# Fitting a minibinder to a lipocalin-like strand surface

A tryptophan, its broad indole ring presented on a β-strand, was the landmark of this site. Two more tryptophans lay on other strands, among aliphatic side chains bordered by polar loops. The target was a lipocalin-like domain-containing protein from an Acidobacteriota bacterium, and the binder was an 80-residue minibinder with three helices.

Target sequence: MRKYVFGACLVLAASAFGQGARSADPIFGRWMMDQTRSVNNRNGDHAKFPTQHVRILAPEAGGVRNTLADSPTSSPTYSYAAPFDGKDHPDSRTPGKDQTLAHWHLAPDLIVRLQKTDGKASEWVIYTVSSDGKTFTSISWAPSKPDLQDVQVFTRGN

Starting binder sequence: MSALEELREAFESTKGIGDKLIEIVIKSKERGLSADEIKRRGLKFFEYLRERRENGEDFDDDFDDDFDDDFDDDFFFDRD

Structure prediction before any mutation:
């Protein structure tokens, strides 16, 4: 008896169509930083990123698991999960601090995040994916210094 | 309530120049603009803020909302 076509199709889909593919939303994926287009200007010095970062956005519990690592093989710098419900949830990246994250999923290719510290807005983030699905951009800034933003650009990986 | 309406409520509670890009996002989504266009407008808004800072602007909480006047051909600032 031949192997089940569904089992083979599932494996082939993961192998053939799974080059960074996740759910239907283009925001989800394995994203490889483009250091040449990324600029950390939070301190006004237009700093470059010294290492390539990997960002993984995956669906989890009605929202996103967002993982950042310094390389494809290193342990995460951070990993958190949060629902797309627009409500303040404790930021697991900063245990013991009064910091919360809220997320709005405005479109399949557009997420807004708000961090509050001690109940006050401390960081906005906009996540976008290009119309061709190949470029993920994170724009982040503190409301207190709105001309000092961090722009991280990623290309879709495997 | 839609995610956009919820974001508007959150934005209304923080209303300063540091949150103005979120208003741009909300209004751009309401007009059906793409994520690419929203990104482009956001980056252009940051260029505008940098220019204002270089000219001596101090962005405290009482920043006047004259952003509309500096974007002559911006869809976001419809006179209607």
């Amino acid at each position: 008896m031949r192997k089940y076509v569904f089992g083979a199709c599932l494996v082939l889909a993961a192998s053939a169509f799974g080059q960074g593919a996740r759910s239907a939303d283009p925001i989800f994926g394995r994203w490889m930083m483009d250091q040449t287009r990324s600029v950390n200007n939070r301190n006004g010095d237009h700093a470059k990123f010294p290492t390539q970062h990997v960002r993984i956005l995956a669906p989890e519990a009605g929202g996103v698991r967002n993982t950042l690592a310094d390389s494809p093989t290193s342990s995460p710098t951070y990993s958190y999960a949060a629902p797309f419900d627009g409500k303040d949830h404790p930021d697991s990246r900063t245990p013991g601090k009064d910091q919360t994250l809220a997320h709005w999923h405005l479109a399949p290719d557009l997420i807004v995040r708000l961090q509050k510290t001690d109940g006050k807005a401390s960081e906005w983030v906009i996540y976008t994916v290009s119309s061709d699905g190949k470029t993920f951009t994170s724009i982040s800034w503190a409301p207190s210094k709105p001309d000092l933003q961090d722009v991280q650009v990623f290309t879709r990986g495997n | 309530m839609s995610a956009l309406e919820e974001l508007r409520e959150a934005f209304e509670s923080t209303k300063g120049i540091g949150d103005k890009l979120i208003e741009i996002v909300i209004k751009s989504k309401e007009r059906g603009l793409s994520a690419d266009e929203i990104k482009r407008r956001g980056l252009k808004f940051f260029e505008y803020l940098r220019e204002r800072r270089e000219n001596g602007e101090d962005f405290d909480d009482d920043f006047d909302d004259d952003f509309d006047d500096d974007f002559d051909d911006d869809f976001f600032f419809d006179r209607d």

All structures and effects of sequence changes described here were computed, and none was measured. Each design added replacements to the best binder so far, called the working design, and took its place only if predicted to improve on it. Replaced residues always belong to the binder, and the residues they touch belong to the target.

## Design 1: p.Glu23Leu and p.Arg79Asp

Neither Glu23 in helix 2 nor Arg79 in the tail had a steady contact with the target. The variant was predicted to be roughly affinity-preserving and was not kept. The new side chains also made no steady contact, which probably explains the tolerance, although a few contacts rearranged around binder positions 19 to 22.

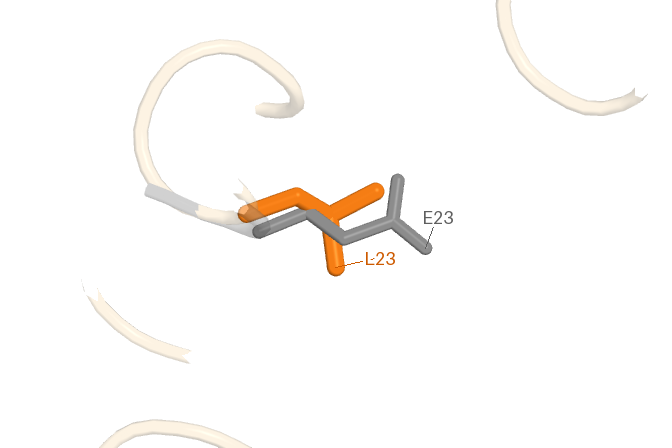
Close-up of p.Glu23Leu, with the old side chain gray and the new one orange; target residues, blue in these close-ups, are too distant to appear. In every panel, a dashed line is a polar contact in that particular model; only those that persist from model to model count as bonds in the text.

## Design 2: p.Ala35Pro, p.Phe46Tyr and p.Arg50Asn

In helix 3, Ala35 rested on the target's Asp109 and Thr128, while Phe46 lay against Ile139, Trp141, Pro146 and Gln149. Arg50 grazed Asp147 and Gln149. The computed verdict was a severely impaired binder, with no reliable binding arrangement. A hydroxyl in the largely nonpolar surroundings of position 46 may have been costly, but the three effects could not be separated.

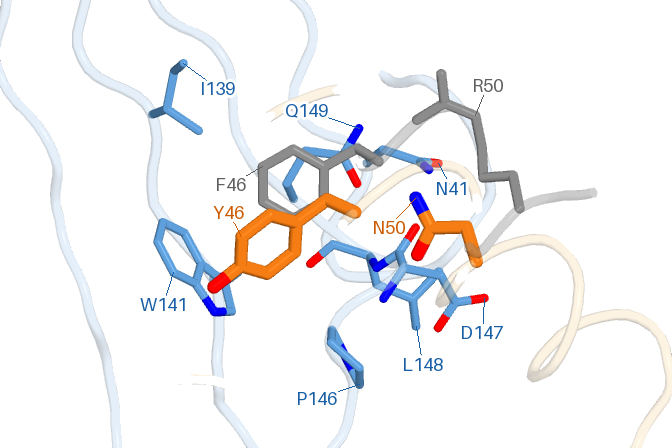
p.Phe46Tyr and p.Arg50Asn laid onto the earlier pose, near target Ile139, Trp141, Pro146 and Gln149.

## Design 3: p.Ala35Asn and p.Arg50Tyr

Ala35 offered only a methyl group to the target's Asp109 and Thr128, and Arg50 reached the edge of Asp147 and Gln149. For this pair, predicted binding was much lower. The binder could not be placed with confidence. Position 35 may have lacked room for asparagine, or losing a positive charge near Asp147 may have mattered.

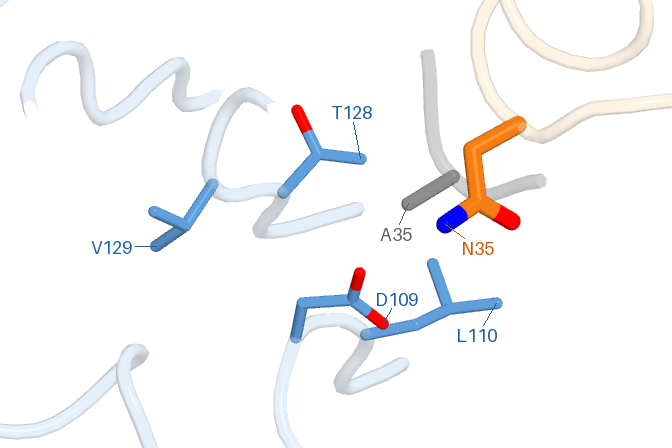
p.Ala35Asn laid onto the earlier pose, beside target Asp109, Leu110, Thr128 and Val129.

## Design 4: p.Leu7Asp and p.Ile38Val

Leu7 in helix 1 nestled among the target's Trp104, Leu106, Val112 and Trp124, whereas Ile38 in helix 3 only brushed Leu110. As a result of these replacements, expected affinity fell sharply, and no trustworthy complex emerged. Aspartate was the likelier cause, since burying a carboxylate among hydrophobic groups strips away its water without supplying a partner.

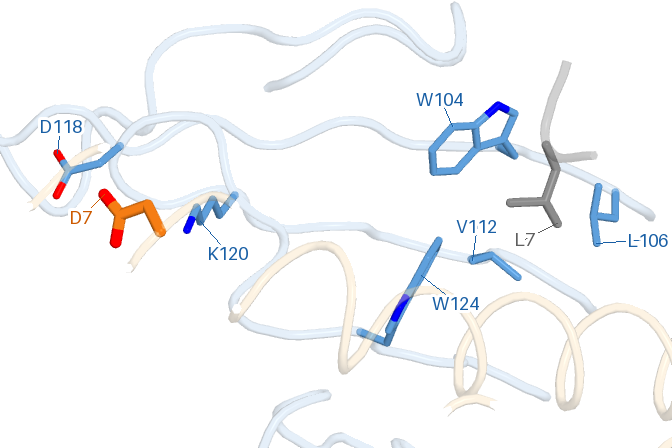
p.Leu7Asp laid onto the earlier pose, among target Trp104, Leu106, Val112 and Trp124.

## Design 5: p.Ala3Trp, p.Phe46Met and p.Phe59His

Ala3 in helix 1 skimmed target residues Trp104 to Leu106. Phe46 covered the patch around Ile139 and Trp141, and the loop residue Phe59 leaned on Pro146 and Asp147. The variant was modelled as strongly affinity-lowering, with its placement uncertain. Added bulk at position 3 or the loss of either phenyl ring could have been responsible.

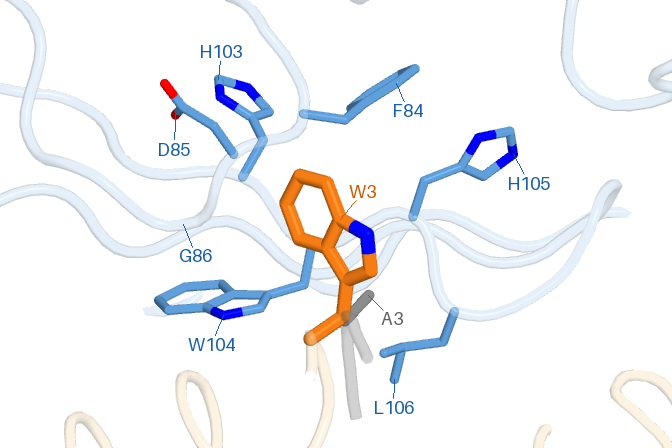
p.Ala3Trp near target Trp104, His105 and Leu106.

## Design 6: p.Leu7Met and p.Asp36Pro

Leu7 filled the hydrophobic patch between the target's Trp104 and Trp124. Asp36 in helix 3 touched Ser130 and hydrogen-bonded to Ser131, including its backbone. The predicted verdict was a greatly impaired binder. Met7 missed Trp124, and Pro36 touched both serines without hydrogen-bonding. Both losses plausibly contributed, despite a new contact between binder Thr14 and target Ala121.

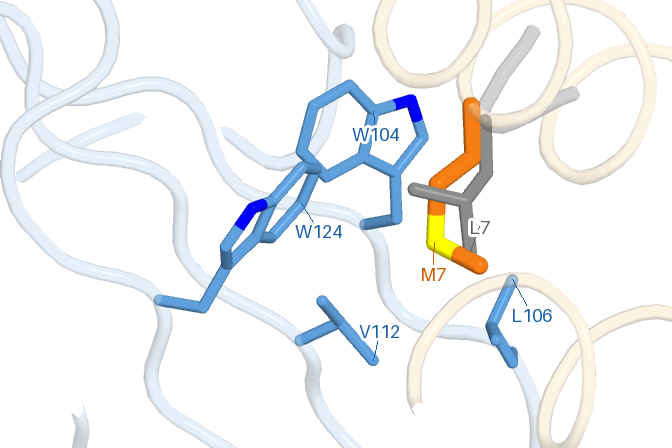
p.Leu7Met with target Trp104, Leu106, Val112 and Trp124.

## Design 7: p.Leu21Ala, p.Ile22Leu and p.Phe46Leu

All three original residues met the target's Trp141. In helix 2, Leu21 also touched Ile126 and Ile22 touched Trp124, while Phe46 extended to Ile139, Pro146 and Gln149. For this combination, computed binding was far lower, and no dependable pose was found. Shrinking two side chains and reshaping a third probably undid the close fit around Trp141.

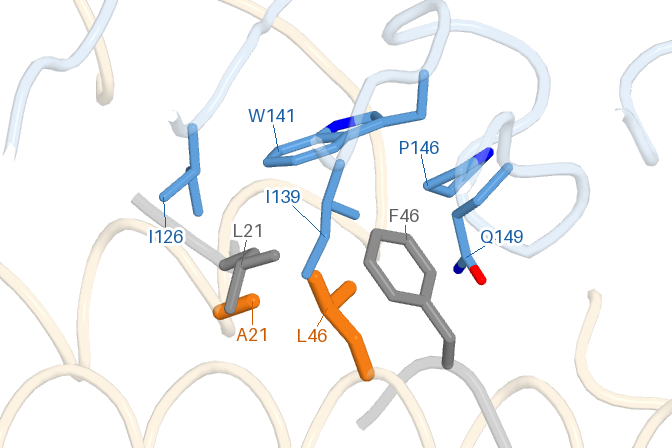
p.Phe46Leu and p.Leu21Ala around target Ile126, Ile139 and Trp141.

## Design 8: p.Ile22Trp, p.Lys29Tyr and p.Phe59Tyr

Ile22 bridged the target's Trp124 and Trp141, Lys29 in helix 2 lay across Leu106 and Leu110, and Phe59 met Pro146 and Asp147. With these replacements, predicted affinity decreased. Trp22 added a contact with Val112 and Tyr29 hydrogen-bonded to the Leu106 backbone, but Tyr59 lost steady contact. The binder shifted, breaking the hydrogen bonds from its Gly18 and Asp19 to target Trp141 and Trp124. The larger rings may have pushed it out of register.

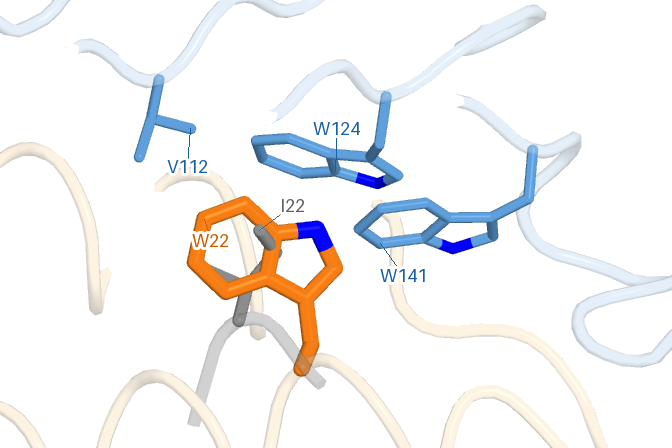
p.Ile22Trp against target Val112, Trp124 and Trp141.

## Design 9: p.Ile17Leu, p.Ile22Leu and p.Arg50His

Ile17, in the loop after helix 1, grazed the target's Pro146. Ile22 sat on Trp124 and Trp141, and Arg50 lightly met Asp147 and Gln149. The variant was predicted to be severely affinity-lowering and had no convincing placement. Leucine at position 22 had also featured in design 7, hinting that isoleucine's branching mattered, though Arg50 was again lost too.

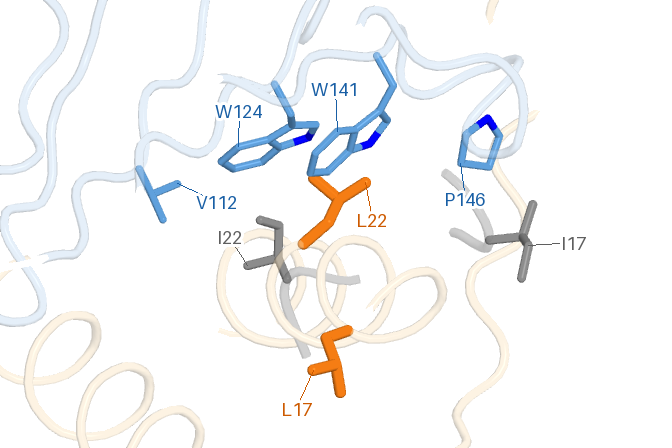
p.Ile22Leu and p.Ile17Leu near target Trp124, Trp141 and Pro146.

## Design 10: p.Glu6Ser and p.Lys39Glu

Glu6 in helix 1 lay at the fringe of the target's Asp85, Gly86 and Trp104, and Lys39 in helix 3 rested on Thr137. The modelled verdict was an impaired binder. Yet Ser6 hydrogen-bonded to Trp104, and Glu39 to Thr128 and Thr137. These contacts did not explain the decline.

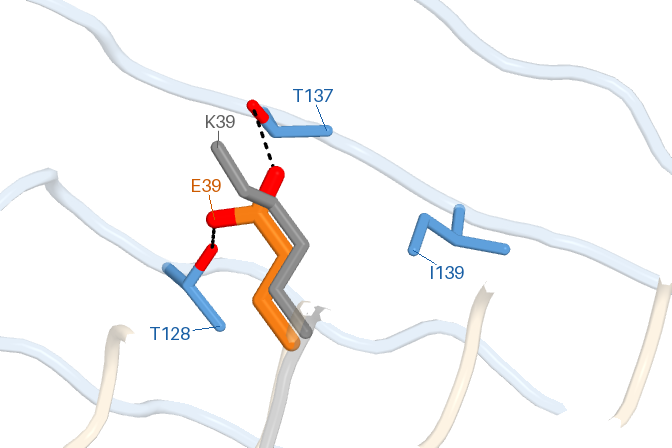
p.Lys39Glu beside target Thr128, Thr137 and Ile139.

## Design 11: p.Glu6Lys and p.Glu54Ala

Glu6 carried a negative charge close to the target's Asp85, while Glu54 in helix 3 had no steady partner. For this pair, predicted binding was higher, and the variant became the working design. Lys6 only brushed Asp85 and Trp104, and Ala54 made no steady contact, so packing offered no explanation. Removing two negative charges may have eased repulsion from acidic target residues.

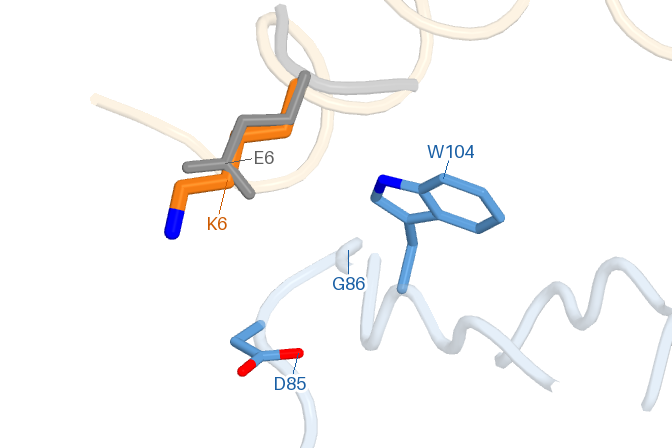
p.Glu6Lys near target Asp85, Gly86 and Trp104.

## Design 12: p.Ala3Asp, p.Leu4Phe and p.Leu43Ala

In helix 1, Ala3 skirted target residues Trp104 to Leu106, and Leu4 touched Leu106. Leu43 in helix 3 covered Ile139. As a result of the three replacements, computed affinity dropped steeply. Asp3 remained peripheral and Phe4 kept Leu106, but Ala43 made no steady contact. The binder's Lys29 also lost target Leu106, and its Phe46 lost Pro146. Uncovering Ile139 was one plausible cost, despite small gains elsewhere.

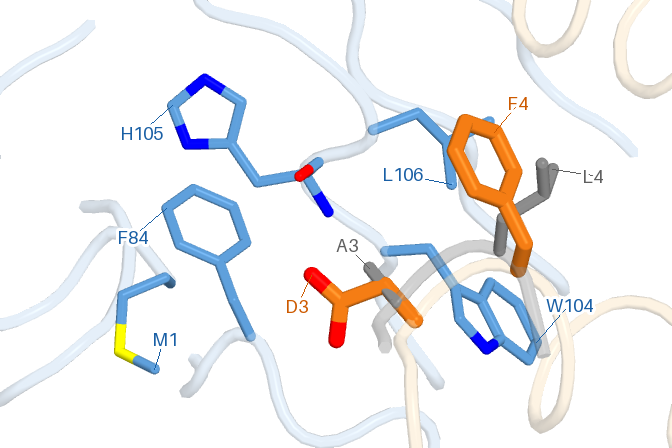
p.Ala3Asp and p.Leu4Phe beside target Phe84, Trp104, His105 and Leu106.

## Design 13: p.Lys6Gln, p.Thr14Glu and p.Asp19Ser

Lys6 grazed the target's Asp85 and Trp104, Thr14 in helix 1 had no steady contact, and the loop residue Asp19 hydrogen-bonded to Trp124. The variant was predicted to be affinity-enhancing and became the working design. Gln6 stayed peripheral, Glu14 reached Ala121 and Trp124, and Ser19 kept the hydrogen bond while also nestling against Trp124. Binder Ile22 gained target Ile126, although Arg50 lost a hydrogen bond it had been making to Gln149. Fuller coverage of Trp124 probably helped, but no single replacement could be credited.

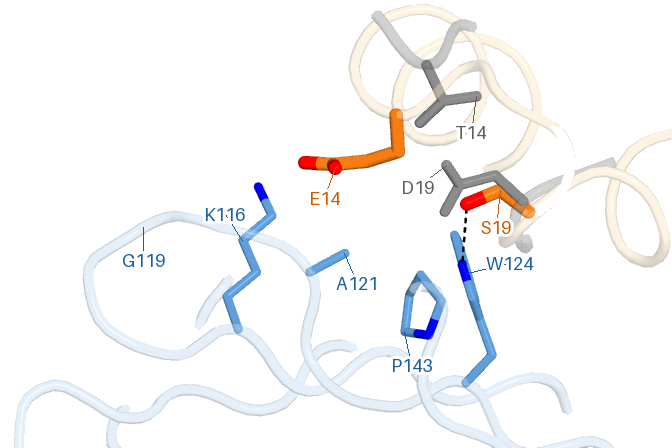
p.Asp19Ser and p.Thr14Glu near target Lys116, Ala121 and Trp124.

## Design 14: p.Leu7Phe, p.Val25Phe and p.Ala35Gly

Leu7 occupied its patch beside the target's Trp104. Val25 in helix 2 lightly touched Leu106, Leu110, Val112 and Ile126, and Ala35 sat on Asp109 and Thr128. The computed verdict was a badly impaired binder. Phe7 retained leucine's partners, Phe25 pressed on Ile126 and Trp141, and Gly35 made only glancing contact. Binder Glu14 gained a salt bridge to target Lys116, but Lys29 lost Leu106 and Leu43 lost Ile139. Two added rings may have crowded the interface.

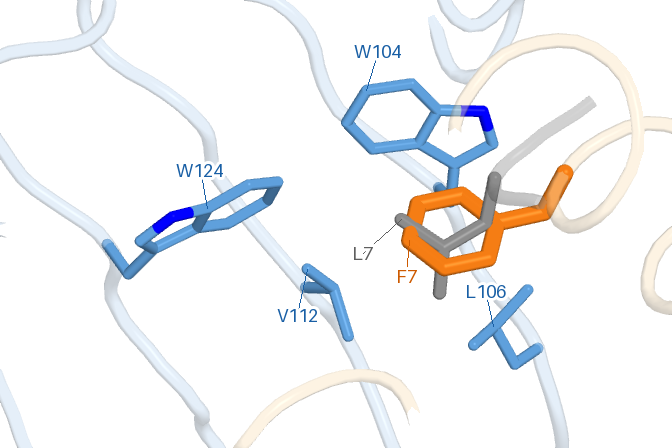
p.Leu7Phe among target Trp104, Leu106, Val112 and Trp124.

## Design 15: p.Leu4Ile and p.Leu7Met

Leu4 touched the target's Leu106, and Leu7 spanned Trp104, Leu106, Val112 and Trp124. For these conservative replacements, expected binding was lower. Ile4 kept its partner, but Met7 missed Trp124, as in design 6. Contacts from binder Lys29 to target Leu110 and from Leu43 to Val151 also disappeared. Branched leucine appeared to suit position 7 better than flexible methionine.

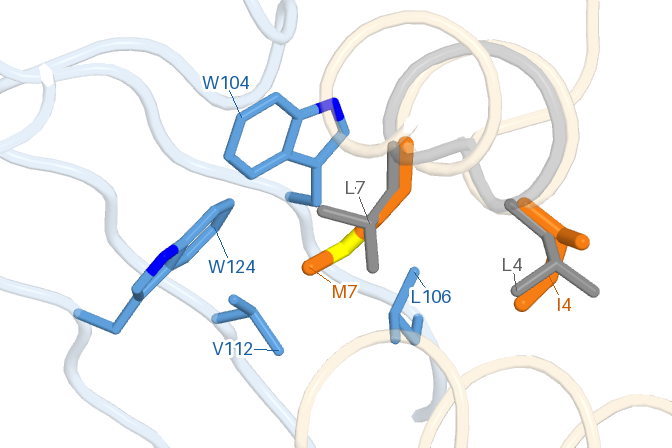
p.Leu7Met and p.Leu4Ile with target Trp104, Leu106, Val112 and Trp124.

## Design 16: p.Phe46Leu and p.Leu49Glu

Phe46 lay on the target's Ile139, Trp141, Pro146 and Gln149, while Leu49, one helical turn along, covered Pro146 and Asp147. With this pair, predicted affinity decreased. Leu46 retained only Gln149, and Glu49 brought a like charge close to Asp147. The binder shifted and lost its Gly18 hydrogen bond to target Trp141. Its tail residue Asp80 found target Arg55 and Tyr78, apparently too little to offset the repulsion and lost packing.

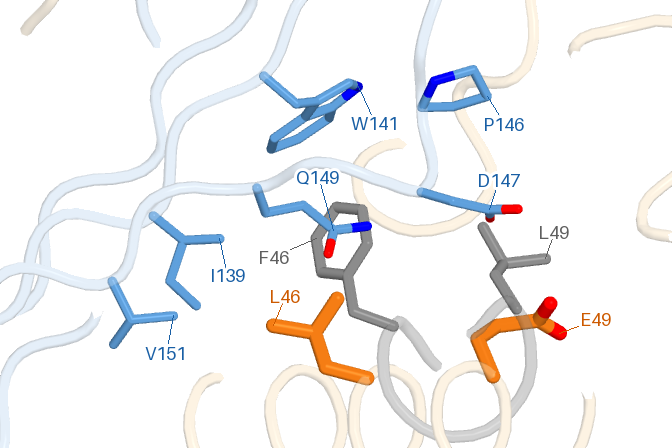
p.Phe46Leu and p.Leu49Glu near target Ile139, Trp141, Pro146 and Asp147.

## What the target wanted

The best binder overall was design 13, with a confidently modelled interface and better predicted binding than the start. It carried p.Glu6Gln, p.Thr14Glu, p.Asp19Ser and p.Glu54Ala.

Final binder sequence: MSALEQLREAFESEKGIGSKLIEIVIKSKERGLSADEIKRRGLKFFEYLRERRANGEDFDDDFDDDFDDDFDDDFFFDRD

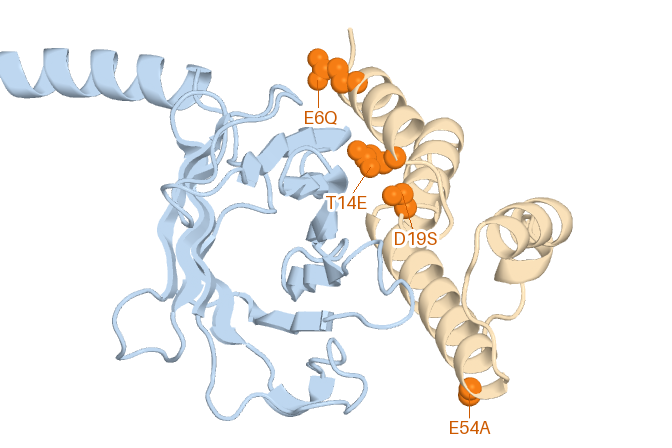
The final complex, with the target pale blue, the binder pale orange and side chains that differ from the start as orange spheres.

The predictions favored closely fitted hydrophobic side chains over the target's three tryptophans: binder Leu7 between Trp104 and Trp124, Leu21 and Ile22 on Ile126 and Trp141, and Phe46 across Ile139 and Trp141. Binder Leu43 on Ile139, with Leu49 and Phe59 on Pro146, extended that cover. Because replacements always came in groups, these preferences remained inferences.

Around this core, the models favored hydrogen bonds from the binder's Gly18 backbone to Trp141, Ser19 to Trp124 and Asp36 to Ser131. They also favored a small alanine at binder position 35, Glu14 reaching target Trp124, and Arg50 and Arg53 beside Asp147, the latter forming a salt bridge.

They disfavored charge at binder position 7, shrunken or oversized core side chains, and acidic groups facing target Asp147 or, less certainly, Asp85. The predicted gains came from adjusting the rim while leaving the hydrophobic core intact.